# Mutations in a minibinder against HesB

The target is the Fe-S cluster assembly protein HesB from Actinomycetes, possibly a single domain of it.

Target sequence: MLDITHAASAVIAGLAGDADGDDGGLRIGWSERDGVRAITLAVPARPAAHDEVLLAPSGGRVFVAPDAARHLRGKLLDVRMDVDGQFRFAINHRL

Starting minibinder sequence: SDVNVEVLLKPQPYGDDYVIVYVTDLSKGKSVSVKQDREEREAESTDKKNGITIIVRRLPGKKRVQVIITIEL

In silico complex, binder last:
């Protein structure tokens, strides 16, 4: 299962907007066509059927497609501020 | 490790949001594309340590602007 930090959740909530009446969030998908593998990030997005729904501590929602979920096991979605004061999202291994 | 991605979000000074995509774990053949309102957007980028800068603007009259970032692994 993908872990999500509090900071990443808060930024995702801002990016998705407060879509009243919608379950908006960040969707992480997986694409494999003709031997080409790709990860997709969609924001704002709704969950698709069979997505894992990750409810993060500060209200951001992350939807993980089943095919993506196996590749994100043991990883952490985080955000850090770089030296220029800009937010950098990272999906990395968690030790 | 199968998937390592980094995405930098930098607010646009003129009120538009944009997503800067840094791909830090590149293998041969990796590419990045972005779609907004079902149209592919060109990346404005340096390709090395600074990553790929993609400017996504809120279109007039459209309240919800979805951005889809596809990163080839």
């Amino acid at each position: 299962m993908l872990d999500i930090t509090h900071a990443a959740s808060a930024v995702i909530a801002g990016l998705a907007g407060d879509a009243d009446g919608d379950d908006g969030g960040l969707r992480i998908g997986w694409s494999e066509r003709d031997g080409v593998r790709a990860i997709t990030l969609a924001v704002p997005a709704r969950p698709a059927a069979h997505d894992e729904v990750l409810l993060a501590p500060s209200g951001g929602r992350v939807f993980v497609a089943p095919d993506a979920a196996r590749h994100l096991r043991g990883k952490l979605l985080d955000v850090r501020m770089d030296v220029d004061g800009q937010f950098r999202f990272a999906i990395n291994h968690r030790l | 490790s199968d998937v390592n991605v980094e995405v930098l979000l930098k607010p646009q000074p003129y009120g538009d949001d944009y997503v800067i995509v840094y791909v830090t774990d590149l293998s041969k053949g990796k590419s990045v594309s972005v779609k907004q309102d079902r149209e592919e957007r060109e990346a404005e980028s340096t390709d090395k340590k600074n990553g790929i800068t993609i400017i996504v603007r809120r279109l007039p009259g459209k309240k919800r602007v979805q951005v889809i970032i596809t990163i080839e692994l």

All structures and effects described here are computational predictions, and binding has not been measured.

## Design 1: S1Y + V7L + L9Q + I71W

In the starting binder, the first baseline, S1 grazes target K75. V7 and L9 in strand 1 form backbone hydrogen bonds with target F89 and F87, while I71 in strand 6 pairs with and rests against target I39.

The design underperforms heavily in silico. It has no reliable bound pose, so the cause is uncertain, although a polar residue at 9 or a bulky one at 71 could disturb strand pairing.

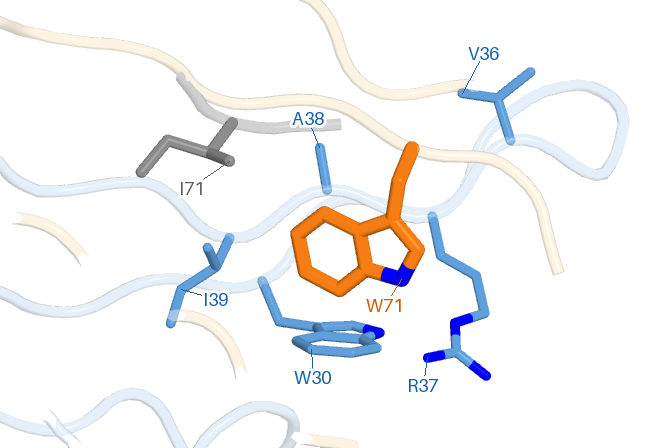
I71W overlaid on the earlier pose near target W30 and I39, with the old side chain gray, the new one orange and target residues blue. Throughout, dashed lines are the polar contacts of just the one model drawn; the discussion ignores those that don't recur across predictions.

## Design 2: R64N + L73S

Binder loop residue R64 touches target A19 and forms a salt bridge with target D22. The terminal L73 lies against target W30 and pairs with the backbone of target R37.

These mutations are expected to reduce affinity sharply and are discarded. The binder cannot be placed with confidence, perhaps because a charge pair and a hydrophobic contact are removed together.

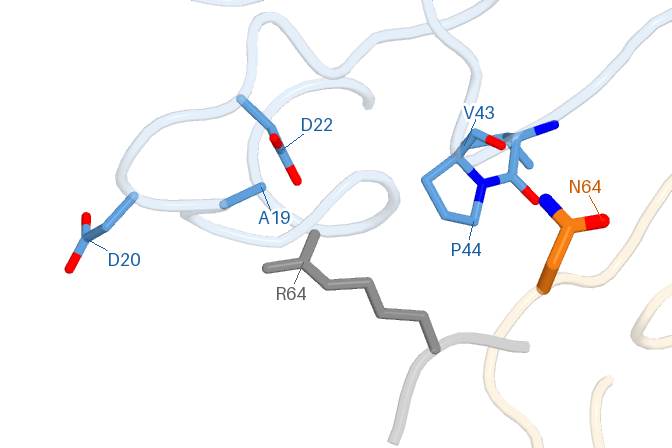
R64N overlaid on the earlier pose near target A19, D20 and D22.

## Design 3: N4Q + T70H

Binder N4, in a loop, lightly touches target K75, I91, N92 and H93, while T70 in strand 6 contacts target T40.

Predicted performance is essentially unchanged, and the baseline stays. The larger H70 reaches target A38 as well as T40, Q4 remains peripheral, and binder V3 loses its backbone hydrogen bond to target K75.

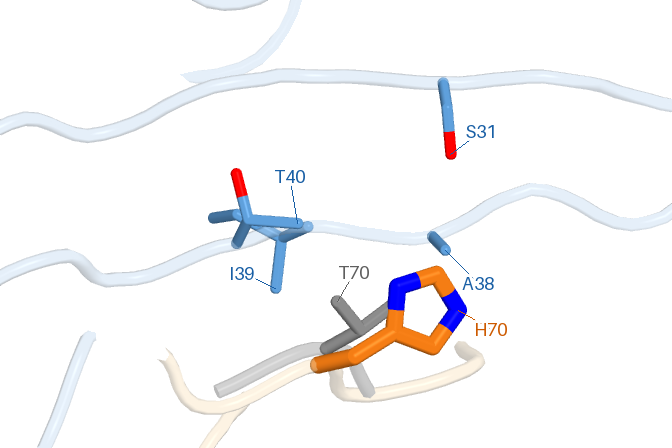
T70H beside target A38, I39 and T40.

## Design 4: P13F + R38S + R41K + Q66E

Binder Q66 in strand 6 hydrogen-bonds to the backbone of target P44. The binder's P13, in strand 1, and its loop residues R38 and R41 have no persistent target contact.

The design outperforms the baseline in silico and replaces it. E66 gives up the hydrogen bond and lies against target A42 and A45. Binder V5 gains target I39, while L8 loses target Q86 and F87. These contacts do not clearly explain the gain, which might instead reflect a lower net charge or the removal of a strand proline.

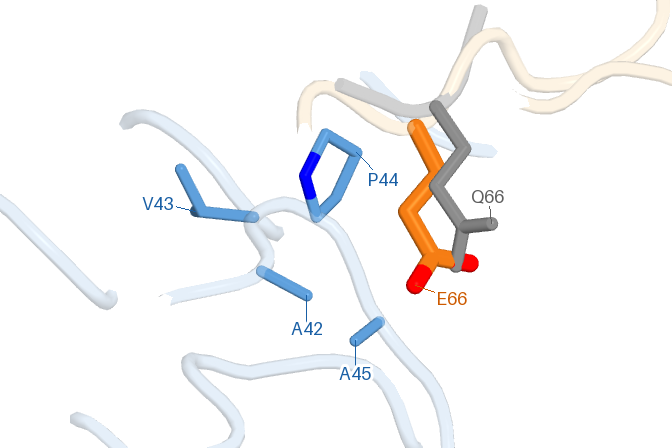
Q66E beside target A42, P44 and A45.

## Design 5: R64Y + T70L

Binder R64 now rests on target P44, close to the like charge of target R46. T70 still contacts target T40.

The pair is expected to enhance affinity greatly, and both mutations enter the baseline. Y64 contacts target A19 and P44, and L70 spans target A38 and T40. Among other rearrangements, binder V3 regains target W30. Relief of charge repulsion and broader nonpolar packing are plausible contributors, but their shares cannot be separated.

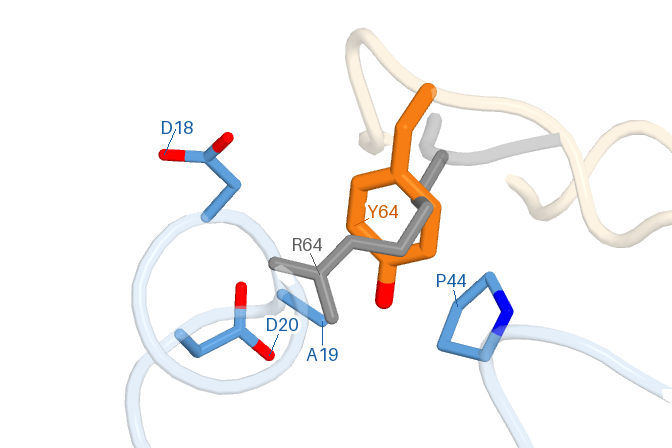
R64Y near target A19 and P44, with the old binder overlaid on the new pose.

## Design 6: V5L + S45E + P60D + K62P

Binder V5 in strand 1 pairs with and packs against target I91, and loop residue K62 forms a salt bridge with target D20. S45 in strand 4 and P60 in a loop make no lasting target contact.

In silico, this combination underperforms by a wide margin. L5 adds target L41, but the salt bridge disappears, the pose shifts and binder V3 loses target H71 and K75. Extra bulk at 5 or an altered loop may displace the binder.

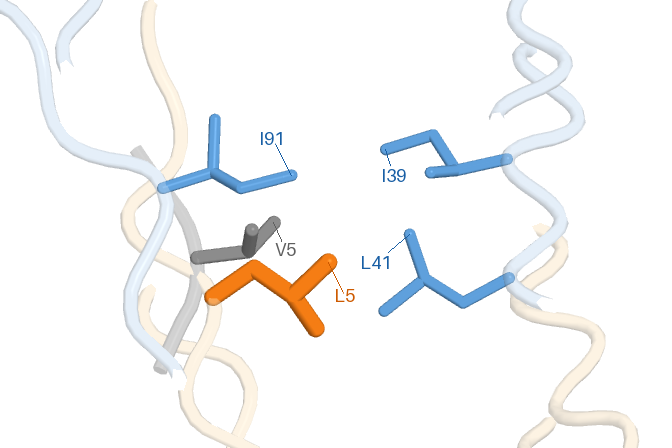
V5L among target I39, L41 and I91.

## Design 7: V3I + I68K

Binder loop residue V3 nestles against target W30, H71 and I91, with a backbone hydrogen bond to target K75. I68 in strand 6 touches target A42.

The mutations are expected to hurt considerably, and no dependable pose emerges. One possibility is that lysine suits the small nonpolar target A42 poorly and supports the strand less well than isoleucine.

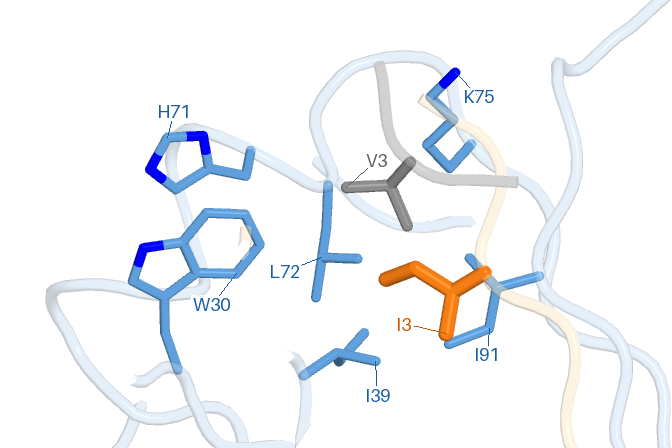
V3I overlaid on the earlier pose near target W30, H71, K75 and I91.

## Design 8: Y64R + E66D + L70V + I71V

Binder Y64 touches target A19 and P44. Along strand 6, E66 also meets target P44, L70 covers target A38 and T40, and I71 pairs with target I39.

The design strongly underperforms the baseline in silico. R64 hydrogen-bonds to the backbone of target A16, D66 and V71 keep their predecessors' contacts, and V70 loses target A38. Shortening three side chains on one strand may loosen its packing.

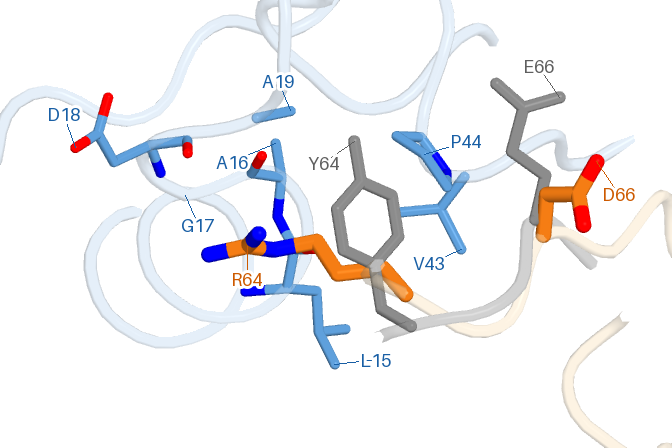
Y64R + E66D near target A16, A19 and P44.

## Design 9: P11I + Y64R

Binder P11 in strand 1 touches target F87, and Y64 lies against target A19 and P44.

Together the mutations are expected to help, and this design becomes the baseline. I11 has no stable target contact, whereas R64 forms a salt bridge with target D20 and binder L59 reaches target P44. The charge pair may contribute, as may a more regular strand without proline. Since design 8 also contains Y64R, arginine alone does not guarantee a gain.

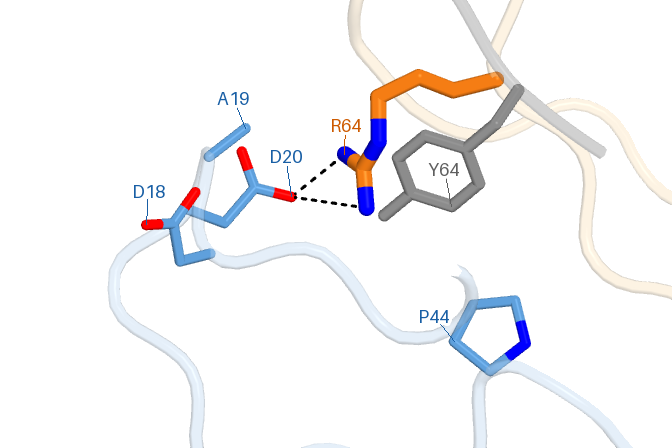
Y64R near target A19, D20 and P44.

## Design 10: K41R + E66Q

Both mutations restore starting residues. Binder K41 sits in a loop with no regular target partner, and E66 only brushes target V43 and P44.

The reversal is expected to reduce affinity substantially. Q66 touches target A42 and recovers its hydrogen bond to target P44, but binder L59 loses that proline and V3 loses target W30. The lost packing or negative charge may outweigh the added bond, although an effect of K41R cannot be excluded.

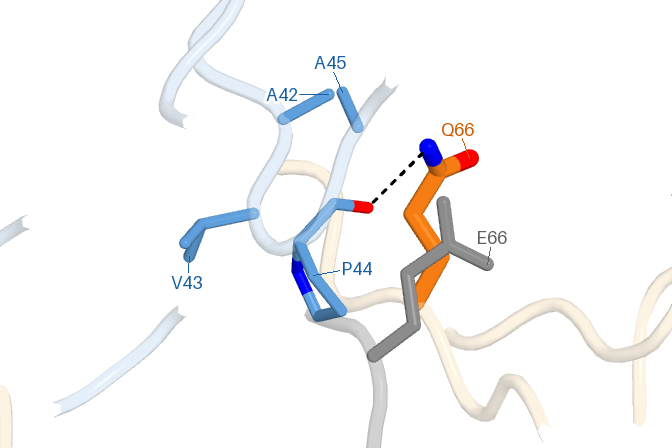
E66Q beside target A42, V43 and P44.

## Design 11: V3Q + E6Y + E66Y + L73M

Binder V3 packs against target W30 and H71, and E6 in strand 1 forms a salt bridge with target R88. E66 skims target V43 and P44, while L73 contacts target W30 and R37.

This design underperforms in silico. Y6 hydrogen-bonds to target N92, Y66 meets target P44, and M73 contacts target W30, A38 and I39, but Q3 keeps only its backbone bond to target K75. The new contacts apparently fail to offset the lost salt bridge and valine packing.

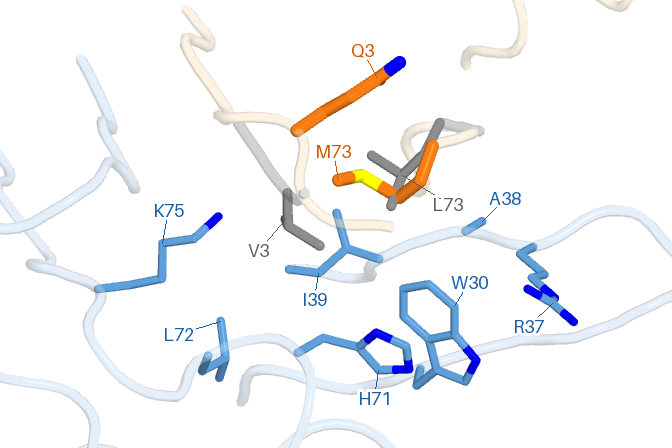
L73M + V3Q around target W30, I39, H71 and K75.

## Design 12: I69V + L70Q

In binder strand 6, I69 pairs with the backbone of target L41, and L70 lies across target A38 and T40.

The two mutations are expected to hurt severely. Both new residues keep those contacts, which therefore say little about the cause. Elsewhere, binder V3 loses target W30 and L59 loses target P44 while other contacts form, suggesting that a smaller residue at 69 or glutamine at 70 alters how the binder sits.

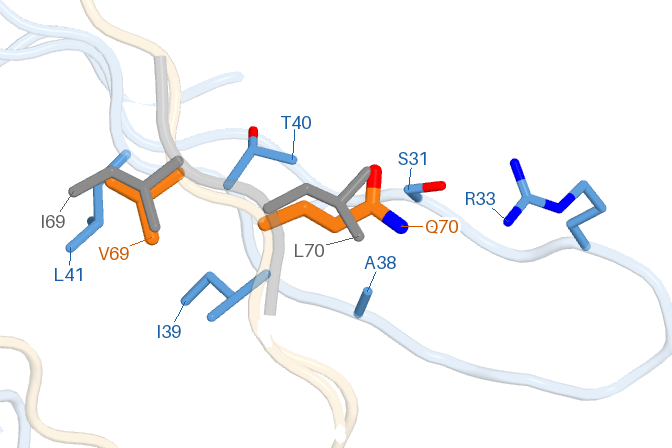
L70Q + I69V beside target A38, T40 and L41.

## Design 13: K63H + L70T

Binder loop residue K63 has no consistent target contact, and L70 covers target A38 and T40.

The design matches the baseline in silico and is not adopted. H63 also lacks a partner, while T70 hydrogen-bonds to target T40, which may compensate for the lost packing. Leucine thus appears dispensable here, despite arriving with the large gain of design 5.

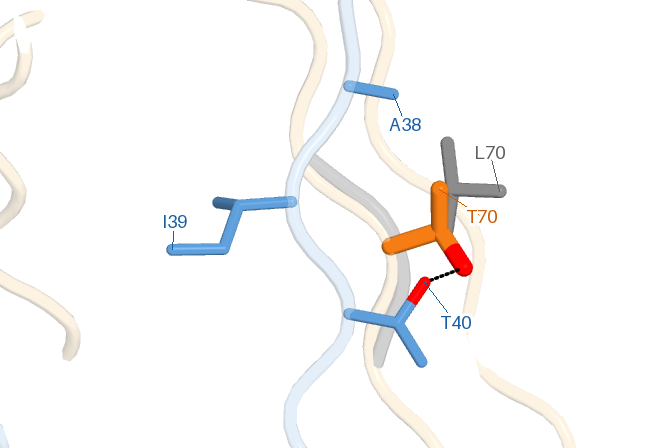
L70T beside target A38, I39 and T40.

## Design 14: V3I + V7L + S45Q + L70T

Binder V3 touches target W30 and H71, V7 pairs with target F89, and L70 contacts target A38 and T40. S45 does not steadily engage the target.

Little change in affinity is expected, so the baseline is retained. I3 keeps target W30 but loses H71, L7 adds packing with target L41 and F89, and T70 again bonds to target T40. Tolerance of V3I and V7L here suggests that their companion mutations account for the losses in designs 7 and 1, though the baselines differ.

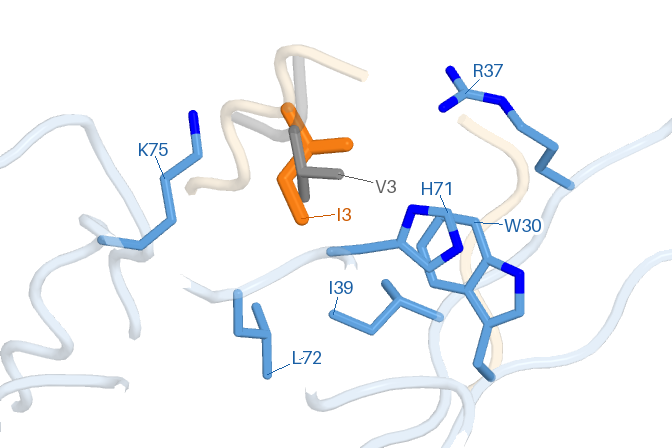
V3I near target W30, H71 and K75.

## Design 15: D2L + V7F + L9E + K10D

Binder loop residue D2 forms a salt bridge with target K75 and a hydrogen bond with target H93. V7 and L9 pair with target F89 and F87, L9 also packs against that F89, and K10 grazes target Q86.

The design underperforms drastically in silico, with no trustworthy pose. As in design 1, a polar residue replaces L9, which probably suits the neighboring aromatic surface poorly. Crowding by F7 or the loss of D2 could also matter.

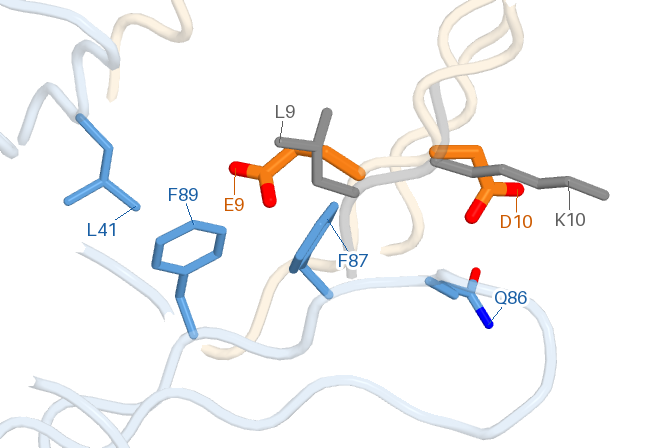
L9E + K10D overlaid on the earlier pose near target Q86, F87 and F89.

## Design 16: D2S + L70S

Binder D2 engages target K75 and H93, and L70 rests on target A38 and T40.

The predicted effect is about neutral, and neither mutation is kept. S2 preserves the hydrogen bond to target H93 without the salt bridge, and S70 makes only glancing contact. Neither the charge at 2 nor the bulk at 70 seems essential.

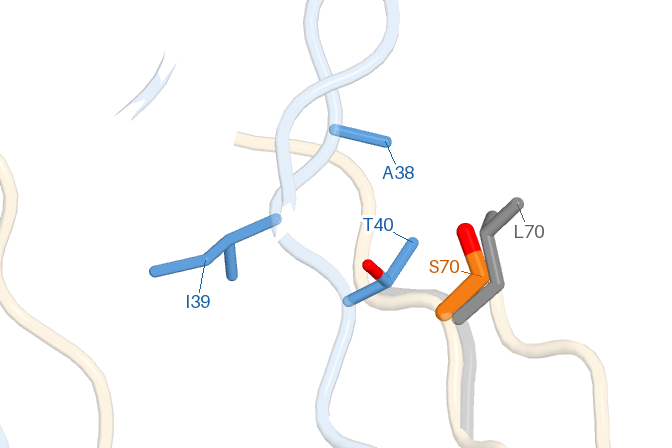
L70S beside target A38, I39 and T40.

## Design 17: F13Y + E44K + E66Q + L70T

Binder F13 in strand 1 and E44 in strand 4 lack persistent target contacts. E66 lightly touches target V43 and P44, and L70 spans target A38 and T40.

This set is expected to reduce affinity. T70 packs against target T40, and Q66 bonds to the backbone of target P44 while binder L59 loses that residue, as in design 10. The repetition points toward E66Q, although F13Y and E44K may contribute.

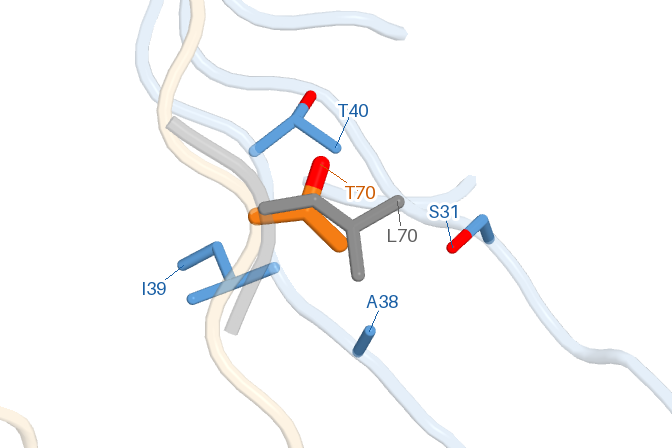
L70T near target S31, A38 and T40.

## P11I + P13F + R38S + R41K + Q66E + T70L

Design 9 is the best overall and far outperforms the starting binder in silico, with a confidently predicted interface. It carries these six mutations, position 64 having returned to arginine.

Final sequence: SDVNVEVLLKIQFYGDDYVIVYVTDLSKGKSVSVKQDSEEKEAESTDKKNGITIIVRRLPGKKRVEVIILIEL

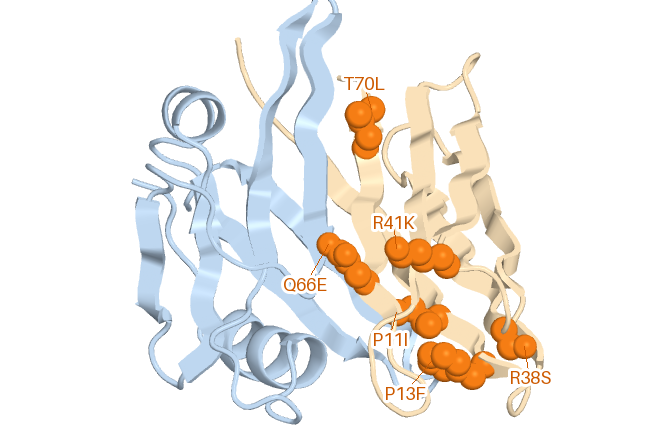
The whole final complex, with the target pale blue, the binder pale orange and side chains that differ from the start as orange spheres.

## What the predictions favor

The predictions favor a binder that pairs two strands with the target's backbone. Binder positions 5, 7 and 9 bond to target I91, F89 and F87, while 67, 69, 71 and the terminal 73 bond to target V43, L41, I39 and R37. Medium-sized aliphatic side chains are preferred at these positions, with either valine or leucine accepted at 7. Valine or isoleucine at 3 and leucine at 73 supply nonpolar packing against target W30.

Around this core, the favored design pairs binder E6 with target R88 and binder R64 with target D20, and rests L59 on target P44. Glutamate appears preferable at 66 despite its sparse contacts: every design that replaces it underperforms in silico, though none changes it alone. Position 70 accepts leucine, threonine, serine or histidine, and position 2 accepts serine.

The predictions argue against polar residues at 9, serine at 73, lysine at 68, tryptophan at 71, leucine at 5 and shorter side chains at 69 or 71. Each warning comes from mutations made in combination, so none is individually established. Added contacts are also a poor guide on their own, particularly when they come at the cost of existing packing around target W30, H71 or P44.